# A minibinder against GDP-mannose pyrophosphatase

Our starting design was a helical minibinder of 94 residues, lying across strands and loops of GDP-mannose pyrophosphatase from Pseudomonadota. Every structure and binding effect here came from computation, and none from measurement.

The target sequence: MTLEWTVEGSERLLSDRWMNLRVDHCRTPKGRSISPYYVLDYPDWVVIVALTEAHELVMVEQYRHGVAKVLLELPAGAAELTDQDMEVSARRELLEETGFAADRWTLISSLYANPATQSNRLHIFLAEGARKVGDQQLDRGEEGMIVHVKPLDEIVPLLATGIIGQAMHVAGLLLALAARR

The starting binder: GVKAQIKELIDLAQEMAHFLTSAEFESVRKQVNAVLHDDSLSDAEKFEALAPVVLDAVETAGREVANGTEKVKENYRATRDQIREAIREFRRSN

Backbone model:
């Protein structure tokens, strides 16, 4: 007996540049019907734990309409077709969102972003020797994004307060720090 | 020129990619970059190598939307037709 379900039917309910929603009609190994099951298909995502020589964390502040709040987050974004690999995506997103580049890049882990409802992974990069090399190049959804550079020792003790409001970014930060030890 | 035609084809492929799953997107991304970064190919050869990759992505997207709403299928067909025209135009001009 395996754990995997069988997909007996699938329909694409909404597909545009923002959403790619399907419904699957599934059956468990014991024959139980699981329907409907909604899945969002996205390109893979990257998140960048960018640290300066002075051990400062590069962060971004922006409005997130899904919760209607301004949040502090790590630089992050989605893969594009022209990205040669995920590190290329990560370097591009760090540069575009913050104007920062970094000397050394390490892929810490590739994890599923939200496997209950999404098909994509989050690739967590540690970027060391980060420094500002240019201006931000923001798209419309990022209008007004503010870059913050703060000592890591000030941020880590505050993580439980929710100072960084994105769960994947907190997990990625802590995982990157654990891997460096 | 041919570089502009490559850019147009890639922009359309990105629009077609909105219909793909994460794994399908990843597969297309790898194939596109294998062509774009092959320094042994001229720009015209890159376009000719990209065309079948993008058309395969169209076929894959077609399977994903086959049971979709009419709105999803209309959007898919519009992008598919633009891709086909971009390829025909390249072949007429080169």
């Amino acid at each position: 007996m395996t754990l995997e379900w069988t997909v007996e039917g699938s329909e694409r309910l909404l597909s545009d540049r923002w959403m790619n929603l399907r419904v699957d009609h599934c059956r468990t190994p014991k024959g139980r019907s699981i329907s409907p099951y909604y899945v969002l298909d996205y390109p893979d995502w990257v998140v960048i734990v960018a640290l300066t020589e002075a051990h400062e964390l590069v962060m971004v502040e922006q409005y997130r309409h899904g919760v209607a709040k301004v949040l502090l987050e790590l630089p992050a974004g989605a893969a594009e077709l022209t990205d040669q690999d995920m590190e290329v995506s990560a370097r591009r997103e760090l540069l575009e969102e913050t104007g920062f580049a970094a000397d050394r890049w390490t892929l810490i882990s590739s994890l599923y972003a939200n496997p209950a409802t999404q098909s994509n992974r989050l690739h967590i990069f540690l970027a060391e020797g980060a420094r500002k090399v240019g201006d931000q190049q923001l798209d419309r959804g990022e209008e007004g994004m503010i870059v913050h550079v703060k000592p890591l020792d000030e941020i880590v003790p505050l993580l439980a307060t929710g100072i960084i409001g994105q769960a994947m970014h907190v997990a990625g930060l802590l995982l990157a720090l654990a891997a460096r030890r | 020129g041919v570089k502009a035609q490559i850019k147009e084809l890639i922009d359309l492929a990105q629009e077609m990619a909105h219909f793909l799953t994460s794994a399908e997107f990843e597969s297309v991304r790898k194939q596109v970059n294998a062509v774009l970064h092959d320094d042994s190919l001229s720009d015209a050869e890159k376009f000719e190598a990209l065309a079948p990759v993008v058309l395969d992505a169209v076929e894959t997207a077609g399977r994903e939307v086959a049971n979709g709403t009419e709105k999803v299928k209309e959007n898919y067909r519009a992008t598919r037709d633009q891709i086909r025209e971009a390829i025909r135009e390249f072949r007429r001009s080169n």

The binder's first two helices met the target's loop around L81, and the start of helix 2 sat beside target D44, S119 and N120. The end of helix 1 and the turn between helices 3 and 4 followed the target from E11 to N20. Each mutant was made from the current lead, initially this design, and compared with it.

## Helix 2 and the surrounding contacts

We begin with V to Y at position 28, E to D at 64 and G to Q at 68. The valine had rested on target L81, the glutamate had formed a salt bridge with target R12, and the loop glycine had grazed that arginine. This mutant ranked far lower, with no reliable placement on the target. Crowding or a shortened reach to R12 may have contributed.

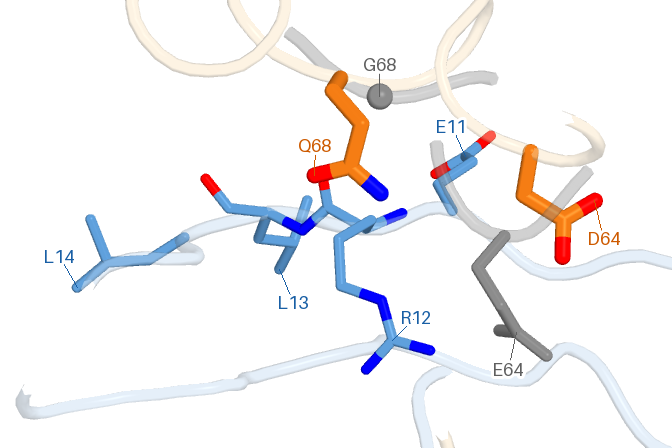
G to Q at 68 and E to D at 64, overlaid on the earlier pose near target R12, with old side chains gray, new ones orange and target residues blue. Dashes in these pictures mark polar contacts in a single prediction; the text counts only contacts that most of the models share.

Next came S to K at position 22 and H to N at 37, at opposite ends of helix 2. The serine had hydrogen-bonded to target S119 and the backbone of Y42 and N120, while the histidine lay against target Q84. The pair ranked lower, and its pose was too uncertain to explain why.

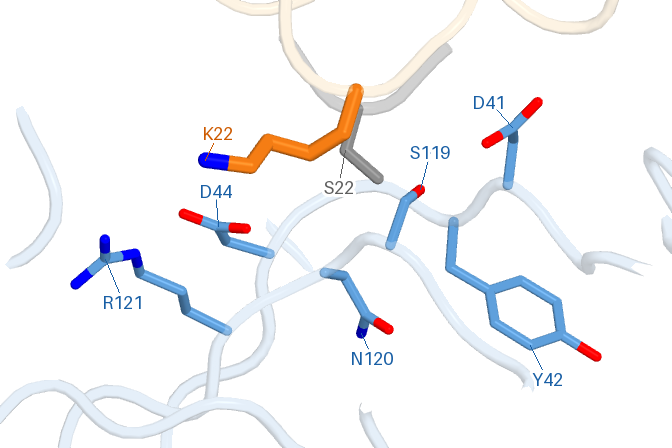
S to K at 22, among target Y42, D44, S119 and N120.

In helix 1, A to E at position 4 changed a residue with no lasting target contact, and F to H at 19 changed one resting on target S15. The ranking held about level, and neither mutation was kept. The histidine added a hydrogen bond to S15, apparently to little net effect.

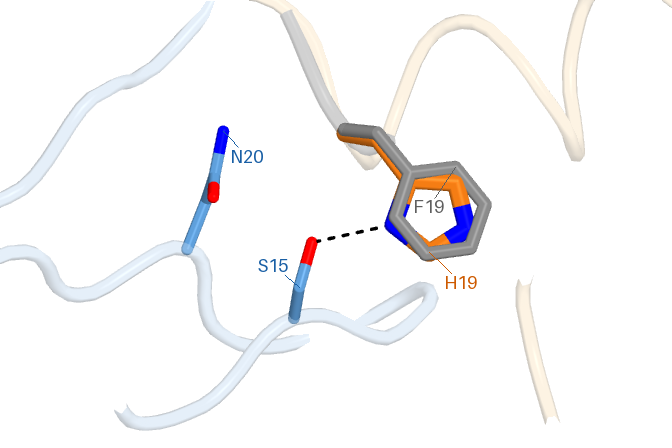
F to H at 19, beside target S15 and N20.

Another mutant combined T to N at position 21, a loop residue touching target D41, with S to Y at 22, beside target S119 and N120. It ranked higher and became the current lead. The asparagine made only glancing contact. The tyrosine gave up serine's hydrogen bonds but formed one to target D44, lying against D44, S119 and N120. A broad ring with a polar tip plausibly suited these loops, though the two mutations were not separated.

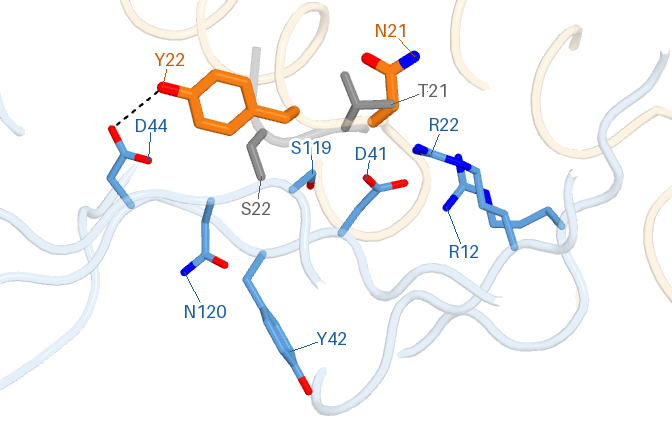
S to Y at 22 and T to N at 21, near target D41, D44, S119 and N120.

From there, F to M at position 19 and Y to K at 22 replaced the rings touching target S15 and D44, respectively. The result ranked lower. Methionine hardly reached the target. Lysine formed a salt bridge with D44 but also approached target R121, whose positive charge may have offset the gain.

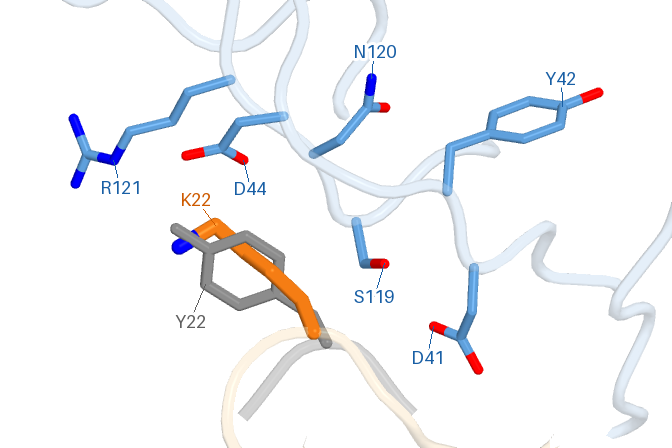
Y to K at 22, with target D44, N120 and R121.

## Around the target's P43 and L81

Binder F25, in helix 2, lay against target P43 and L81. F to V at position 25 came with E to Y at 64, the partner of target R12. This mutant ranked far lower and could not be placed with confidence. Losing both the ring's surface and a charge pair was a possible cause.

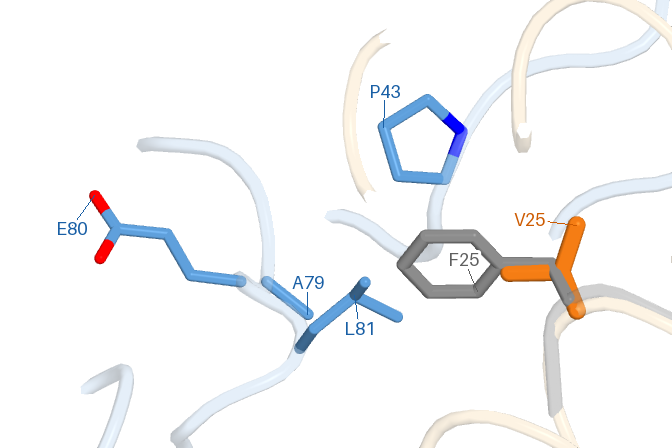
F to V at 25, near target P43 and L81.

What about F to R at position 25, facing the same residues, with Q to E at 14, where the helix 1 glutamine touched target L81 and hydrogen-bonded to its backbone? The combination ranked higher, and both mutations were carried forward. Glutamate kept those contacts, arginine lay against target P43, and binder R29 gained contact with target M86. A positive charge may have suited this acidic region, although the contacts alone did not explain the gain.

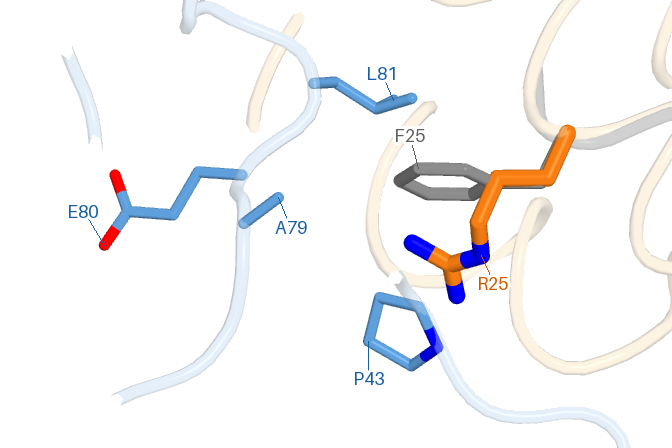
F to R at 25, with target P43, A79, E80 and L81.

The next mutant carried E to F at position 14, R to Y at 25 and G to Q at 68. The old residues had met target L81, P43 and, faintly, R12. It ranked far lower, with no dependable pose. Phenylalanine cannot make a side-chain hydrogen bond, and glutamine restricts a turn more than glycine, so several causes were plausible.

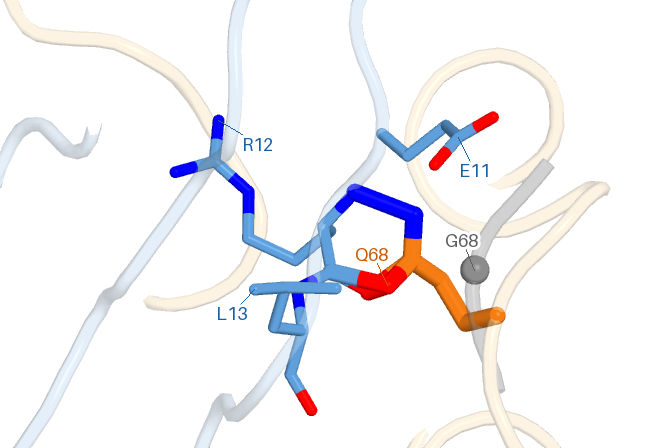
G to Q at 68, beside target E11, R12 and L13.

E to Q at position 14 and Y to S at 22 restored two starting residues. In the current lead, the glutamate met target L81, and the tyrosine hydrogen-bonded to target D44 and R121. This pairing ranked far lower and had no trustworthy placement, suggesting that the interface depended on at least one of the replaced residues.

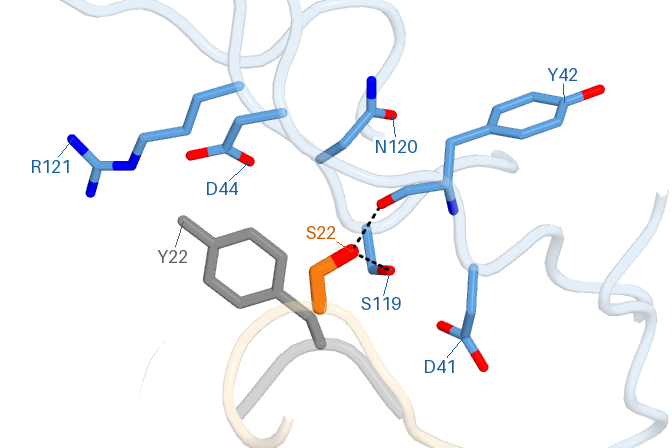
Y to S at 22, among target D44, S119, N120 and R121.

## Along the target from R12 to N20

Binder H18, in helix 1, lay against target D16 and R17, while binder E64 paired with target R12. With H to N at position 18 and E to Y at 64, the design ranked lower. Asparagine hydrogen-bonded to the backbone of D16 but lost R17, and tyrosine touched R12 without a salt bridge. Either loss could have mattered.

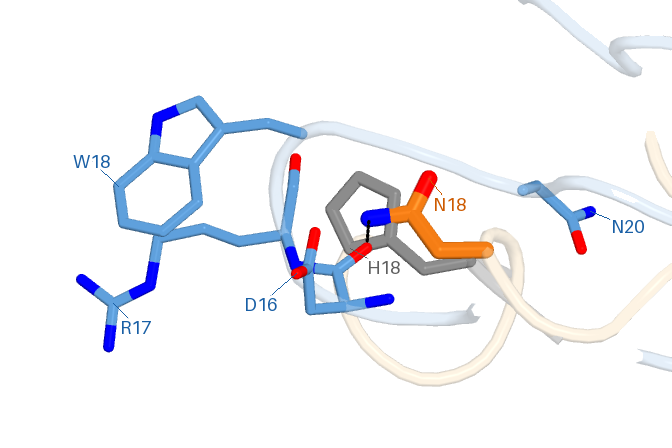
H to N at 18, near target D16, R17 and N20.

Then came I to L at position 10, F to S at 19 and T to P at 69. The helix 1 isoleucine had only brushed target T82, while the other two rested on target S15 and L13. Ranking higher, this mutant became the current lead. Leucine settled against T82, serine hydrogen-bonded to S15, and proline kept the L13 contact. Binder V65 also took over from V72 against target R12. Closer packing and a stiffer loop may both have helped, but no single mutation could be credited.

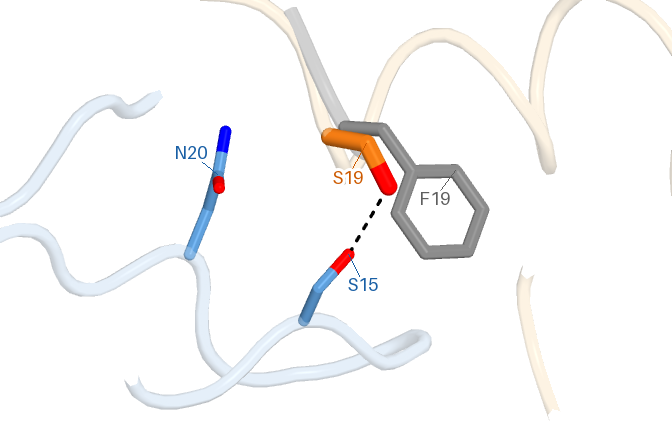
F to S at 19, with target S15 and N20.

## Across the first two helices

A to V at position 13 and E to Q at 14, both beside target L81, accompanied R to E at 29. That arginine had lain against target L81 and M86 and hydrogen-bonded to the backbone of D83 and Q84. The mutant ranked far lower, its position unresolved. One likely problem was that glutamate could not donate those bonds and brought negative charge toward an acidic loop.

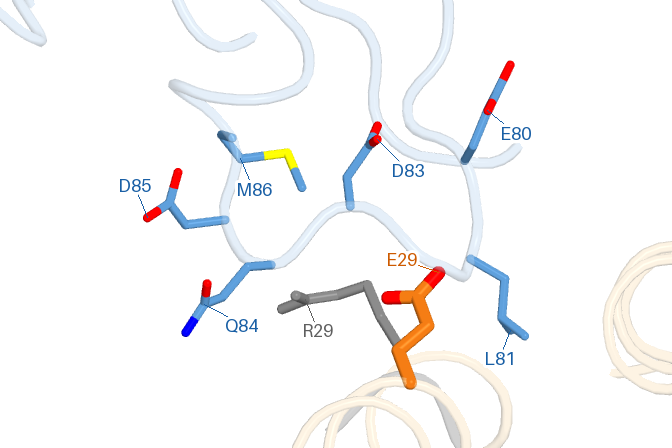
R to E at 29, near target L81, D83, Q84 and M86.

Consider H to R at position 18, S to K at 40 and P to T at 69. The histidine had touched target D16 and R17, the proline had touched target L13, and the loop serine had no consistent partner. Together these ranked lower. Arginine preserved the hydrogen bonds but lost D16, and threonine only skimmed L13, so looser packing was a reasonable explanation.

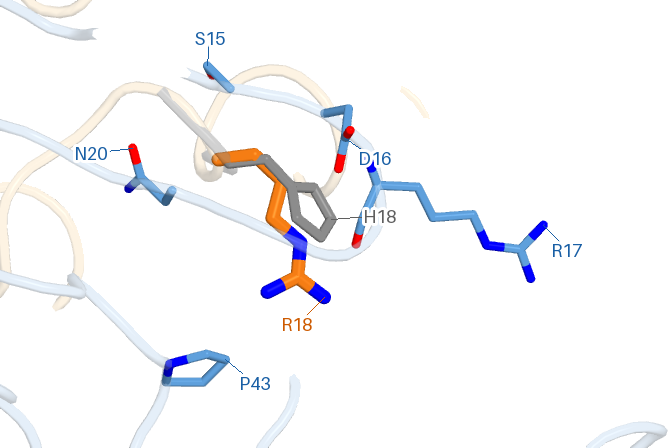
H to R at 18, beside target S15, D16, R17 and N20.

N to T at position 21 changed a residue that grazed target R12, R22 and D41. It came with R to F at 25, where the arginine by now touched target P43 and L81 and hydrogen-bonded to the backbone of A79. The design ranked lower. Threonine stayed peripheral, while phenylalanine kept the packing without the hydrogen bond, and binder A17 lost contact with L81. This pointed toward position 25 without proving it responsible.

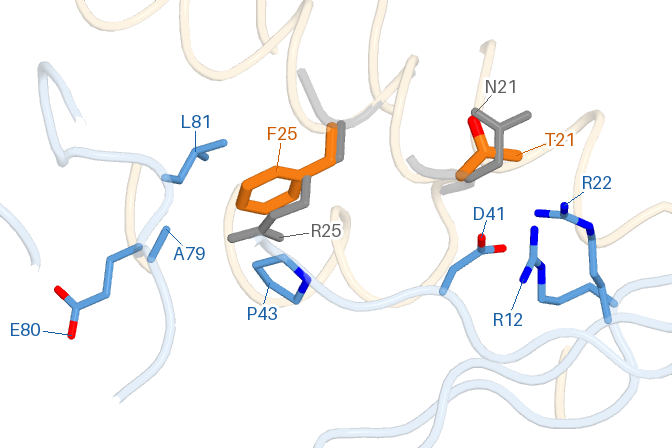
R to F at 25 and N to T at 21, with target D41, P43, A79 and L81.

E to S at position 14 and V to Y at 28 altered residues touching target L81, while Y to D at 22 replaced the ring against target D44. This mutant ranked far lower and yielded no credible pose. Repulsion between the aspartates was possible, as was a poor fit around L81.

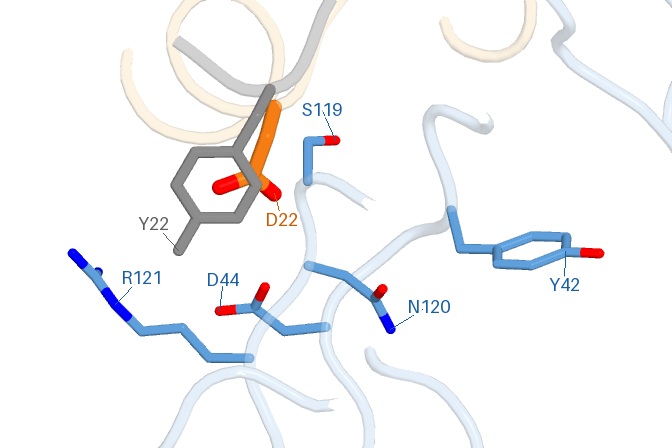
Y to D at 22, near target D44, S119 and N120.

N to S at position 21, at the fringe of the interface, was paired with Y to M at 22, where the ring covered target D44, S119 and N120. The pair ranked far lower. Serine remained marginal, and methionine touched only D44, without a hydrogen bond. Binder R25 also lost its bond to target A79. Hydrophobic bulk alone seemed a poor substitute for tyrosine.

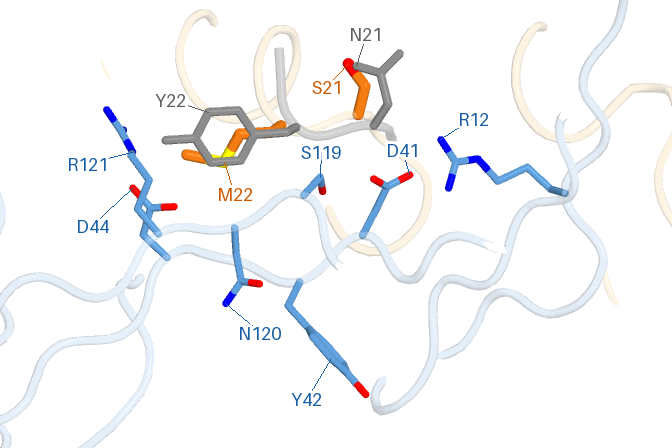
Y to M at 22 and N to S at 21, among target D41, D44, S119 and N120.

Farther along helix 2 came N to G at position 33 and H to Q at 37. Both old residues had touched target Q84, and the asparagine had hydrogen-bonded to the backbone of target L81 and D83. This mutant ranked lower. Glutamine still reached Q84, but glycine made no lasting contact. The missing bonds, and perhaps a less stable helix, probably contributed.

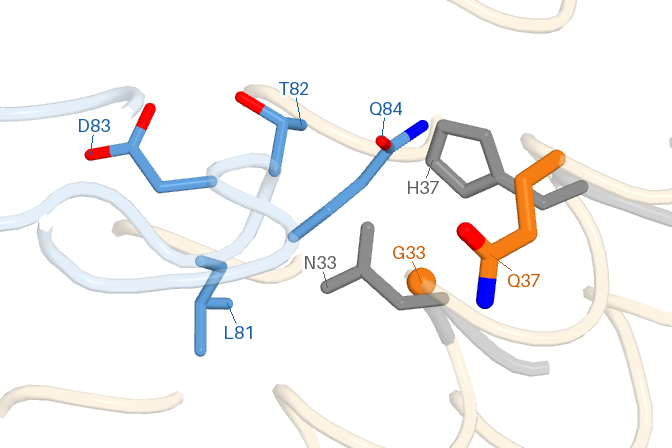
N to G at 33 and H to Q at 37, beside target L81, D83 and Q84.

## The whole interface

The best design was the lead that acquired L10, S19 and P69, on top of N21, Y22, E14 and R25. It ranked far higher than the start, with a confidently predicted interface.

Its sequence: GVKAQIKELLDLAEEMAHSLNYAERESVRKQVNAVLHDDSLSDAEKFEALAPVVLDAVETAGREVANGPEKVKENYRATRDQIREAIREFRRSN

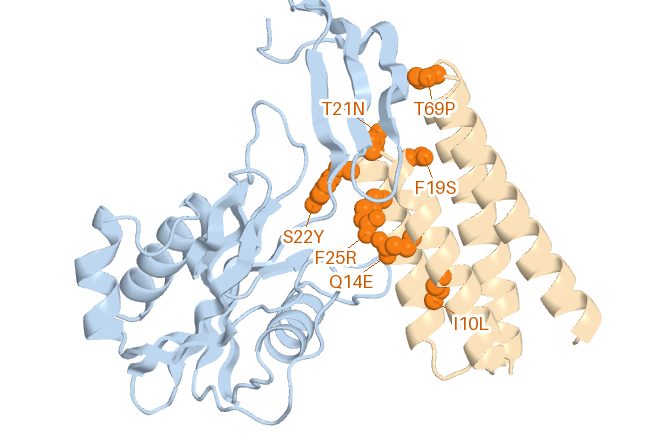
The final complex, with the target pale blue, the binder pale orange and side chains that differ from the start as orange spheres.

So what did this target want? Because mutations always came in groups, preferences at single positions remained inferences. Above all, the predictions favored side chains that could both pack and hydrogen-bond. On the binder, that meant tyrosine at 22 against target D44, S119 and N120, and arginines at 25 and 29, glutamate at 14 and asparagine at 33 along the target's loop from A79 to Q84. Aliphatic binder residues L10, A17 and V28 filled in around target L81 and T82.

Along the target from R12 to N20, the favored binder offered glutamate at 64 for a salt bridge, proline at 69 for packing and histidine at 18, while position 19 accepted a polar side chain. The predictions disfavored mutants that replaced the tyrosine at 22, reversed the charge at 29, put a bulky ring at 28, stripped the side chain from 33, or gave up the glutamate at 64 or the glycine at 68.